# Changing an antibody Fv against an HPr family phosphocarrier protein

Target, an HPr family phosphocarrier protein from Enterobacteriaceae: MPTQISYTQDIILPNEHGLHARPATALVKLIKTFTSEIMISNLNGSGDNVNGRSMMKVVALGVKKGHCMRFTATGEDAQQAIETIAKEIENGLGE

Starting design, numbered sequentially along each chain: VH: QVQLQESGPGLVKPSETLSLTCAVSGHPIDSKHHLGWIRQPPGRGLEWIGSIIPNEPSSTNPSLKSRATISVDTSKNQFSLKLNSVTAADTAVYYCARDGGRGRYFEYWGQGTLVTVSS VL: DIQLTQSPSFLSASVGDRVTIICRASQGIYNRLAWYQQKPGKAPKLLIYAVSYLQSGVPSRFSGSGSGTEFTLTISSLQPEDFATYYCQQHYLNLLTFGQGTKVEIK

In silico complex, binder last:
């Protein structure tokens, strides 16, 4: 596909105990359902961009309650991916 | 402390290009914070023009889409707005702004500069 | 496009009153909503971000609530310095819009 579409969304994590292994697993599994490349950074941490498909790197972001994550999605389903991810994070990723 | 200052001509003729620069001080322009342009016609409400993160494509208000260009010069710690083909409807106070790192919520604002479009 | 409609557009109130301003979005925006205060001749000032987070330096009499498509700014006891115009703002996906504003005047 010749067209690349990119969306960026900053999303605040509501989870009381942060993005620990359980909600991180839910997030990574959700990201894997999309074909877009999805990069994540913790704006209240180092700001390093990590691949959202890597469980180890996502947990290492150290996201706590109230921290702002930046998601950048690139690909044909990028808009749907960002919308779905934002919805699930607002709902607490199963918590 | 972060400070923003708009500069540019206060009077622009119809059909010409409105060109504004925002000088940022107190913090380097970085990829963590959105930079934005917002305008306010006299006696009217706020209208977002667009925003940008360095080295990424800008986002612009669909109502201005083909006329507005936002750019960043990190070496000068400045970002700019160009608005082509202006009319009297583009007369407004123009603000530059930067978010505070907690989403696209503009924490820092310039004082605003009035641009009048008139013959 | 996402439209934000504020209610009321104008509000007369006395010092000490509890003031409530509503912002309605034309579609769901989750928690991507902020409130700004603007006094004549001044730039807007961020009060609340992400619906309910109070910006640093903003008095605790300001609070925000809501979800989905309906959001509320509350001033628990109006002070003389609170007479201003208030705007809601959303930033869902790549777009950002402001409500039309609510002017709060002295009764």
């Amino acid at each position: 596909m010749p067209t690349q579409i990119s969306y960026t969304q900053d999303i605040i994590l509501p989870n009381e105990h942060g993005l620990h292994a359980r909600p991180a697993t839910a997030l990574v599994k959700l990201i894997k359902t999309f074909t877009s490349e999805i990069m994540i950074s913790n704006l209240n941490g180092s700001g390093d961009n990590v691949n959202g498909r890597s469980m180890m790197k996502v947990v290492a972001l150290g996201v706590k309650k109230g921290h702002c994550m930046r998601f950048t999605a690139t690909g044909e389903d990028a808009q749907q991916a960002i919308e779905t991810i934002a919805k699930e994070i607002e709902n607490g990723l199963g918590e | 402390q972060v400070q923003l200052q708009e500069s540019g001509p206060g009077l622009v003729k119809p059909s010409e290009t409105l060109s504004l620069t925002c000088a940022v001080s107190g913090h380097p322009i970085d990829s963590k914070h959105h930079l934005g342009w917002i305008r306010q016609p006299p006696g009217r409400g706020l209208e977002w023009i667009g925003s940008i993160i360095p080295n990424e494509p800008s986002s612009t208000n669909p109502s201005l889409k083909s006329r507005a260009t936002i750019s960043v010069d990190t070496s000068k710690n400045q970002f700019s707005l160009k608005l082509n083909s202006v009319t009297a409807a583009d007369t407004a106070v123009y603000y530059c702004a930067r978010d505070g790192g907690r989403g696209r919520y503009f924490e820092y604002w310039g004082q605003g500069t009035l641009v009048t479009v008139s013959s | 496009d996402i439209q934000l409609t504020q209610s009321p557009s104008f509000l007369s109130a006395s010092v000490g009153d509890r003031v409530t301003i509503i912002c309605r979005a034309s579609q769901g925006i989750y928690n991507r909503l902020a409130w700004y205060q603007q006094k004549p001749g001044k730039a807007p000032k961020l009060l609340i971000y992400a619906v309910s987070y109070l910006q640093s330096g903003v008095p605790s009499r300001f609070s925000g609530s809501g979800s989905g498509t309906e959001f509320t700014l509350t001033i628990s006891s109006l002070q003389p310095e609170d007479f201003a115009t208030y705007y809601c703002q959303q930033h869902y996906l790549n777009l950002l819009t402001f409500g039309q504003g609510t002017k709060v005047e002295i009764k």

All structures and binding effects here are model predictions, and experiments might show otherwise.

## Heavy-chain G103L and light-chain Y30L

Heavy-chain G103, in CDR-H3, grazes target D10 and C68. Light-chain Y30, in CDR-L1, rests against target K87 and E90. How does this mutant's predicted affinity compare with the starting design's?

Prediction: It falls short. No reliable pose emerges, so the cause is unclear. Leucine may crowd the space that glycine leaves open.

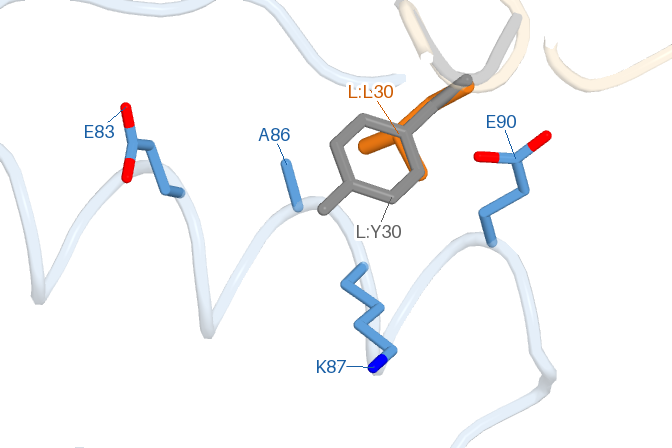
Light-chain Y30L on the earlier pose near target E83, A86, K87 and E90, with the old side chain gray, the new one orange and the target blue. The close-ups each come from a single predicted structure, whose polar contacts are dashed; the text counts only contacts that most of the models share.

## Heavy-chain K32Q and light-chain Y30H/Y92I

The starting design remains the working design. Heavy-chain K32, in CDR-H1, brushes target L43, G45, S46, G47 and R70. Light-chain Y30 meets target K87 and E90, while Y92, in CDR-L3, leans on target E83. What happens to predicted binding strength?

Prediction: It decreases. The binder's placement is uncertain, and no single change can be blamed.

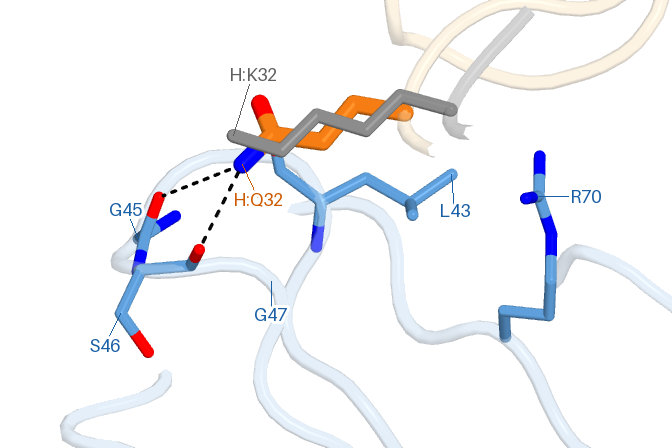
Heavy-chain K32Q beside target L43, G45, S46, G47 and R70.

## Light-chain Y49Q

Light-chain Y49, a framework residue, lies against target I12. True or false: this mutant is predicted to outperform the working design.

Prediction: False, it would underperform. There is no dependable pose to inspect, but polar glutamine probably covers the hydrophobic isoleucine less well than an aromatic ring does.

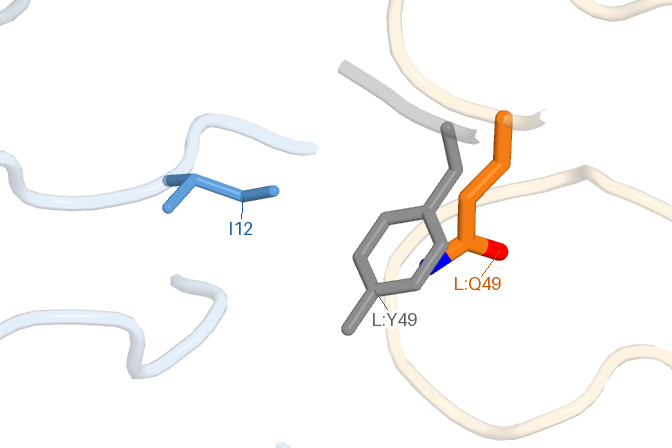
Light-chain Y49Q beside target I12.

## Heavy-chain K32G and light-chain Y49S/Y92D

Heavy-chain K32 skims the target's L43–G47 loop and R70. Light-chain Y49 and Y92 contact target I12 and E83, respectively. How do these changes rate for predicted binding?

Prediction: Harmful, most likely. The pose is unresolved. Serine plausibly leaves target I12 exposed, and aspartate may repel target E83.

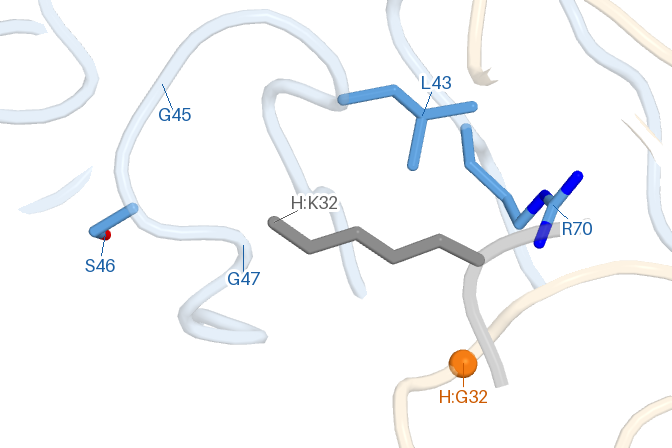
Heavy-chain K32G beside target L43, G45, S46, G47 and R70.

## Light-chain Y30T/N31H

Light-chain Y30 rests on target K87 and E90. Its neighbor N31 presses against that glutamate and hydrogen-bonds to it through its own backbone. How does predicted affinity compare with the working design's?

Prediction: The mutant outperforms it and becomes the working design. Light-chain T30 still touches target K87 and adds a hydrogen bond to E90, while H31 preserves the asparagine's contacts. Heavy-chain R102 gains a hydrogen bond to target N44. These bonds may explain the gain, though neither change is tested alone.

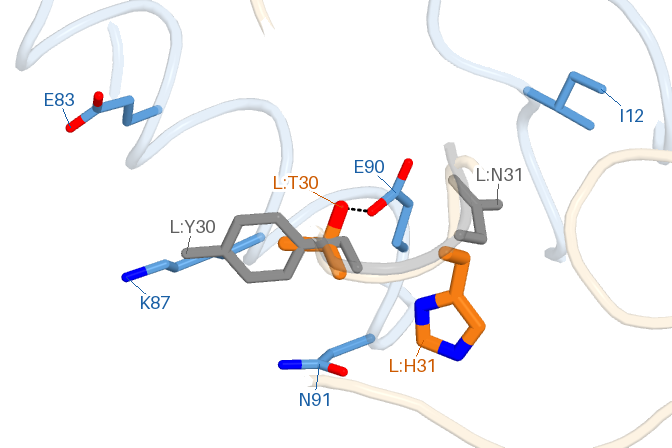
Light-chain Y30T/N31H with target I12, E83, K87, E90 and N91.

## Light-chain H91T

Light-chain H91, in CDR-L3, has only glancing contact with target Q9 and D10. What is the predicted effect on binding strength?

Prediction: It increases, and H91T is carried forward. Threonine only grazes target Q9, and light-chain T30 loses its packing against target K87, so the contacts do not explain the gain.

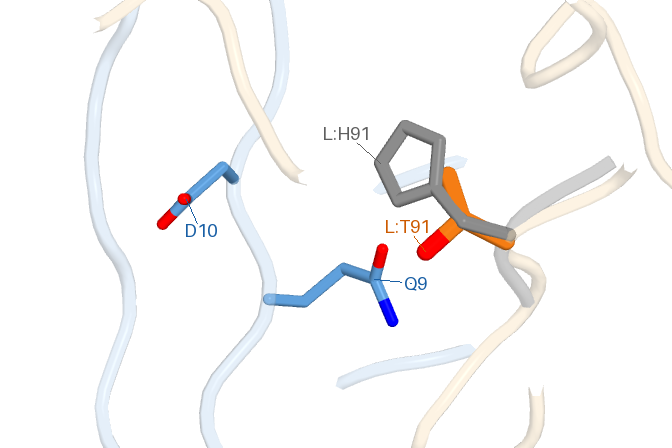
Light-chain H91T near target Q9 and D10.

## Heavy-chain S31D/G101T and light-chain T30S

The backbone of heavy-chain S31 hydrogen-bonds to target R70, and G101, in CDR-H3, brushes target L43, N44 and C68. Light-chain T30 hydrogen-bonds to target E90. True or false: this mutant is predicted to beat the working design.

Prediction: False, it would do far worse. No trustworthy pose results. One possibility is that CDR-H3 needs glycine's small size or flexibility.

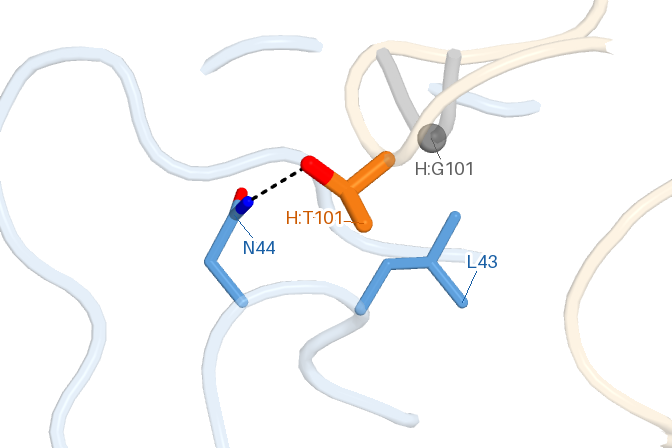
Heavy-chain G101T near target L43 and N44.

## Heavy-chain S31T/G103H and light-chain T91I

Heavy-chain S31 bonds through its backbone to target R70, and G103 skims target D10 and C68. Light-chain T91 lightly meets target Q9. How do these changes rate for predicted binding?

Prediction: Very harmful, most likely. The placement is again uncertain. Each change adds bulk, which might crowd the target's strands.

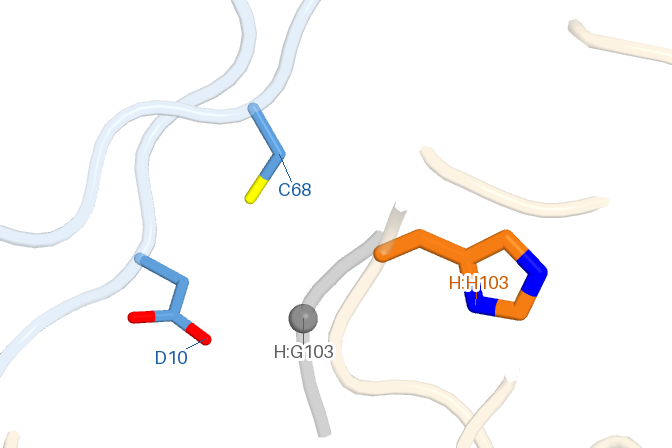
Heavy-chain G103H near target D10 and C68.

## Heavy-chain G101F and light-chain T30R/L93H

Heavy-chain G101 grazes target L43, N44 and C68. Light-chain T30 hydrogen-bonds to target E90, while L93 lies against target Q79 and E83 and bonds through its backbone to Q9. How does predicted affinity compare with the working design's?

Prediction: It falls far short. The binder adopts a different pose, in which none of the new residues holds a lasting contact. The larger side chains may not fit the earlier arrangement.

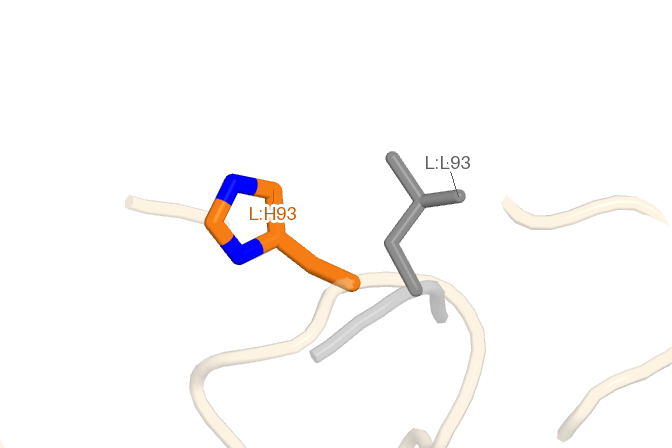
Light-chain L93H, with the earlier binder laid onto the mutant's pose and no target residue near enough to draw.

## Heavy-chain I53H/G101V/R102I

Heavy-chain I53, in CDR-H2, brushes target R70, and G101 skims target L43, N44 and C68. Heavy-chain R102 hydrogen-bonds to target N44 and the backbone of G66. What happens to predicted binding strength?

Prediction: It drops sharply, with no reliable pose. Isoleucine cannot supply arginine's side-chain hydrogen bonds, and replacing the glycine may add strain.

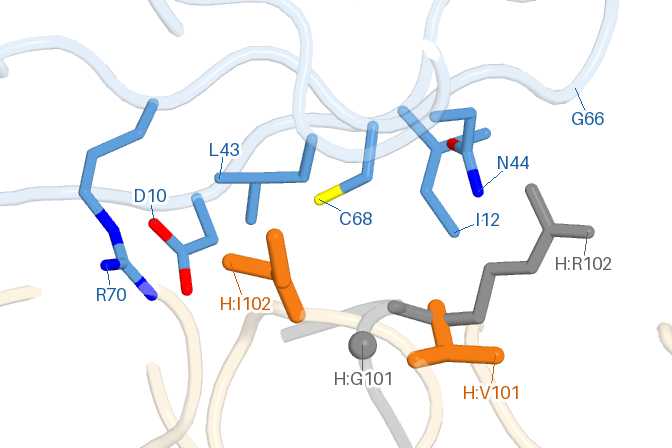
Heavy-chain G101V/R102I on the earlier pose, with target D10, I12, L43, N44, G66, C68 and R70.

## Light-chain H31K/R32D

Light-chain H31 rests on target E90 and bonds to it through its own backbone. Light-chain R32 forms a salt bridge with that glutamate, and both packs against and hydrogen-bonds to target Q9. True or false: this mutant is predicted to outperform the working design.

Prediction: False, it would underperform badly. Neither new residue keeps a stable contact, and heavy-chain R102 loses its bond to target N44. Aspartate may be repelled by target D10 and E90.

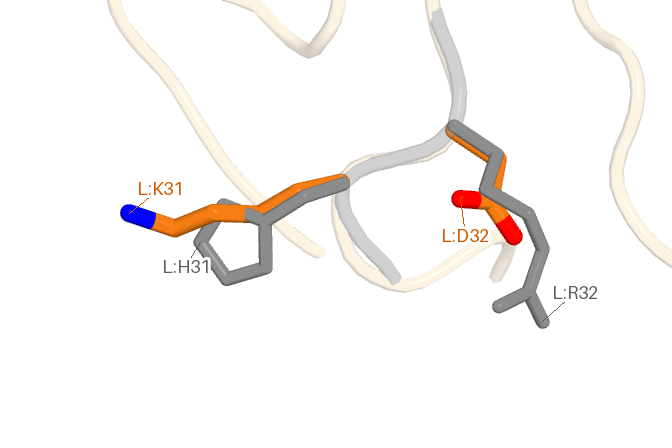
Light-chain H31K/R32D, with the earlier binder laid onto the mutant's pose and no target residue near enough to draw.

## Heavy-chain H34L and light-chain R32E/Y53R

Heavy-chain H34, in CDR-H1, now only grazes target D10 and R70. Light-chain R32 engages target Q9 and E90, and Y53, in CDR-L2, covers target I12. How do these changes rate for predicted binding?

Prediction: Harmful, most likely. The pose shifts. Light-chain E32 hydrogen-bonds to target Q9 and the backbone of D10, but sits near D10's like charge. Light-chain R53 leaves target I12 for the backbone of G66.

Heavy-chain L34 finds no lasting contact, and S31 and K32 lose their bonds to target R70. New interactions, including a salt bridge from heavy-chain R104 to target D10, apparently cannot compensate.

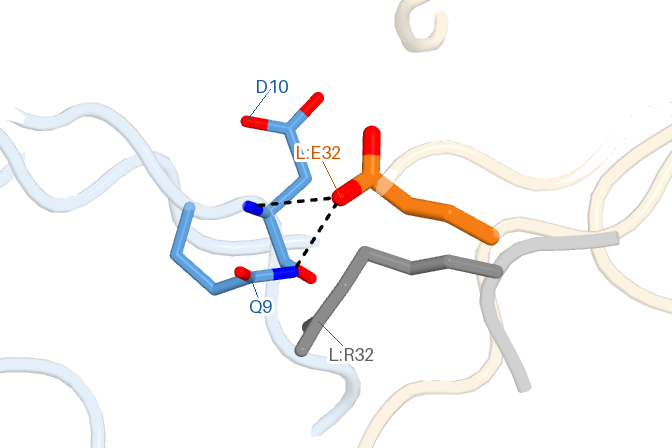
Light-chain R32E near target Q9 and D10, with the earlier binder laid onto the mutant's pose.

## Heavy-chain K32R and light-chain H31N/R32V

In the working design, heavy-chain K32 hydrogen-bonds to the backbone of target G45 and, through its own backbone, to R70. Light-chain H31 contacts target E90, while R32 engages target Q9 and E90. How does this mutant's predicted affinity compare?

Prediction: It far outperforms the working design and replaces it. Heavy-chain R32 keeps the bond to target R70 and bonds to the backbone of L43, G45 and S46; arginine's broad, hydrogen-donating tip plausibly suits that loop. The restored light-chain N31 retains the target E90 contacts, while V32 only brushes target Q9 and D10, so the salt bridge appears dispensable.

Heavy-chain I53 settles against target R70, light-chain T30 meets target A86, and the backbone of light-chain T91 bonds to target Q9. Bonds from heavy-chain R102 to target N44 and from light-chain T30 to target E90 disappear. No one change can take the credit.

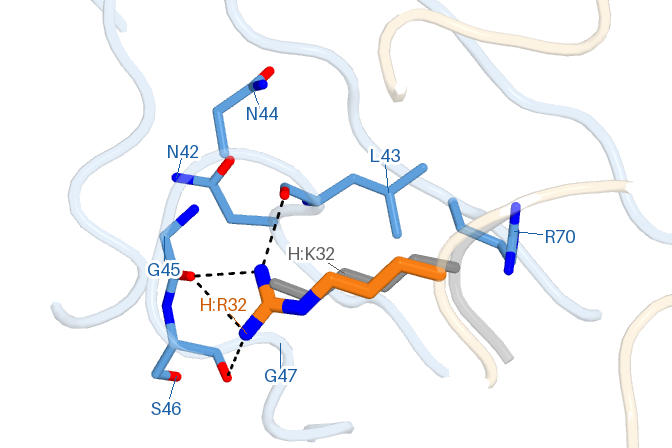
Heavy-chain K32R with target N42, L43, N44, G45, S46, G47 and R70.

## Heavy-chain I53Y

Heavy-chain I53 lies against target R70. What is the predicted effect on binding strength?

Prediction: It decreases greatly. Tyrosine keeps that contact and hydrogen-bonds to target D10, and heavy-chain E56 gains a salt bridge with target R70. Heavy-chain R32, however, loses its bonds to target L43 and R70. The ring may disturb the local fit, but the contacts alone do not explain so large a drop.

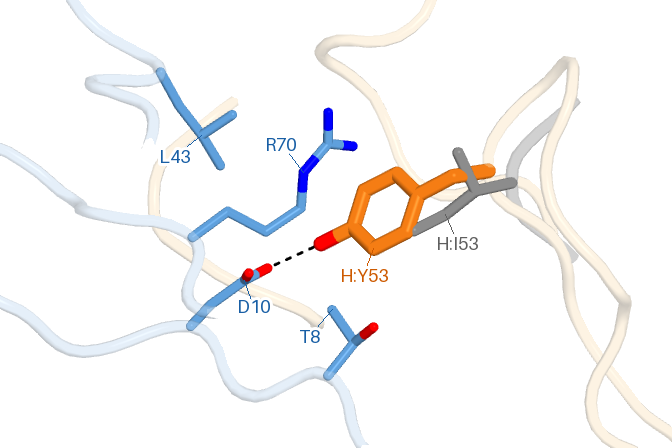
Heavy-chain I53Y with target T8, D10, L43 and R70.

## Heavy-chain H34T and light-chain V51A

Heavy-chain H34 skims target D10 and R70. Light-chain V51, in CDR-L2, has no persistent target contact. True or false: this mutant is predicted to outperform the working design.

Prediction: True, and both changes are kept. Heavy-chain T34 hydrogen-bonds to target R70, which leucine's side chain could not do, while light-chain A51 still makes no lasting contact. Heavy-chain R102 and the backbone of G101 bond to target N44. Heavy-chain R32 now rests against target S46 but loses its bonds to L43 and R70. Threonine's hydroxyl may help, though an indirect effect of alanine is possible.

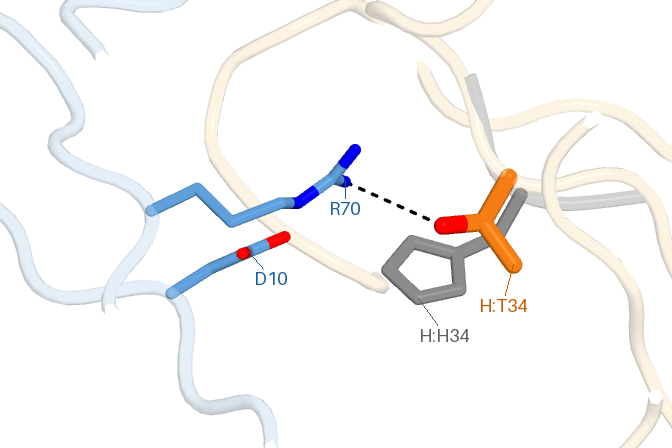
Heavy-chain H34T near target D10 and R70.

## What this target wants from a binder

The best design overall is this last mutant: VH: QVQLQESGPGLVKPSETLSLTCAVSGHPIDSRHTLGWIRQPPGRGLEWIGSIIPNEPSSTNPSLKSRATISVDTSKNQFSLKLNSVTAADTAVYYCARDGGRGRYFEYWGQGTLVTVSS VL: DIQLTQSPSFLSASVGDRVTIICRASQGITNVLAWYQQKPGKAPKLLIYAASYLQSGVPSRFSGSGSGTEFTLTISSLQPEDFATYYCQQTYLNLLTFGQGTKVEIK

It carries heavy-chain K32R/H34T and light-chain Y30T/R32V/V51A/H91T. It is predicted to bind far better than the starting design, and its interface is modelled with confidence.

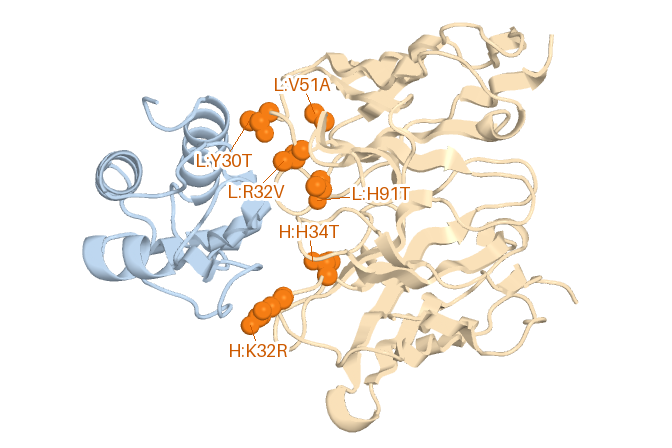
The final complex, with the target pale blue, the binder pale orange and side chains that differ from the start as orange spheres.

On the heavy chain, the predictions favor arginines at 32 and 102 to donate hydrogen bonds to the target's L43–G47 loop and G66. Around target R70 they favor the S31 backbone bond, a small hydroxyl-bearing residue at 34 and isoleucine at 53.

On the light chain, they favor aromatic Y49 and Y53 over target I12, with compact T30, N31 and Y92 against the target's Q79–E90 helix and S67 bonding to E90. Light-chain T91, L93 and N94 hold the target's S6–Q9 strand through hydrogen bonds involving backbone atoms, with L93 also packing against target Y7, Q79 and I82. A small, uncharged residue appears to suit light-chain position 32.

The predictions disfavor glutamine at light-chain 49 and tyrosine at heavy-chain 53. Less certainly, since these changes come only in combinations, they argue against acids at light-chain 32 and against replacing heavy-chain G101 or G103 with larger residues.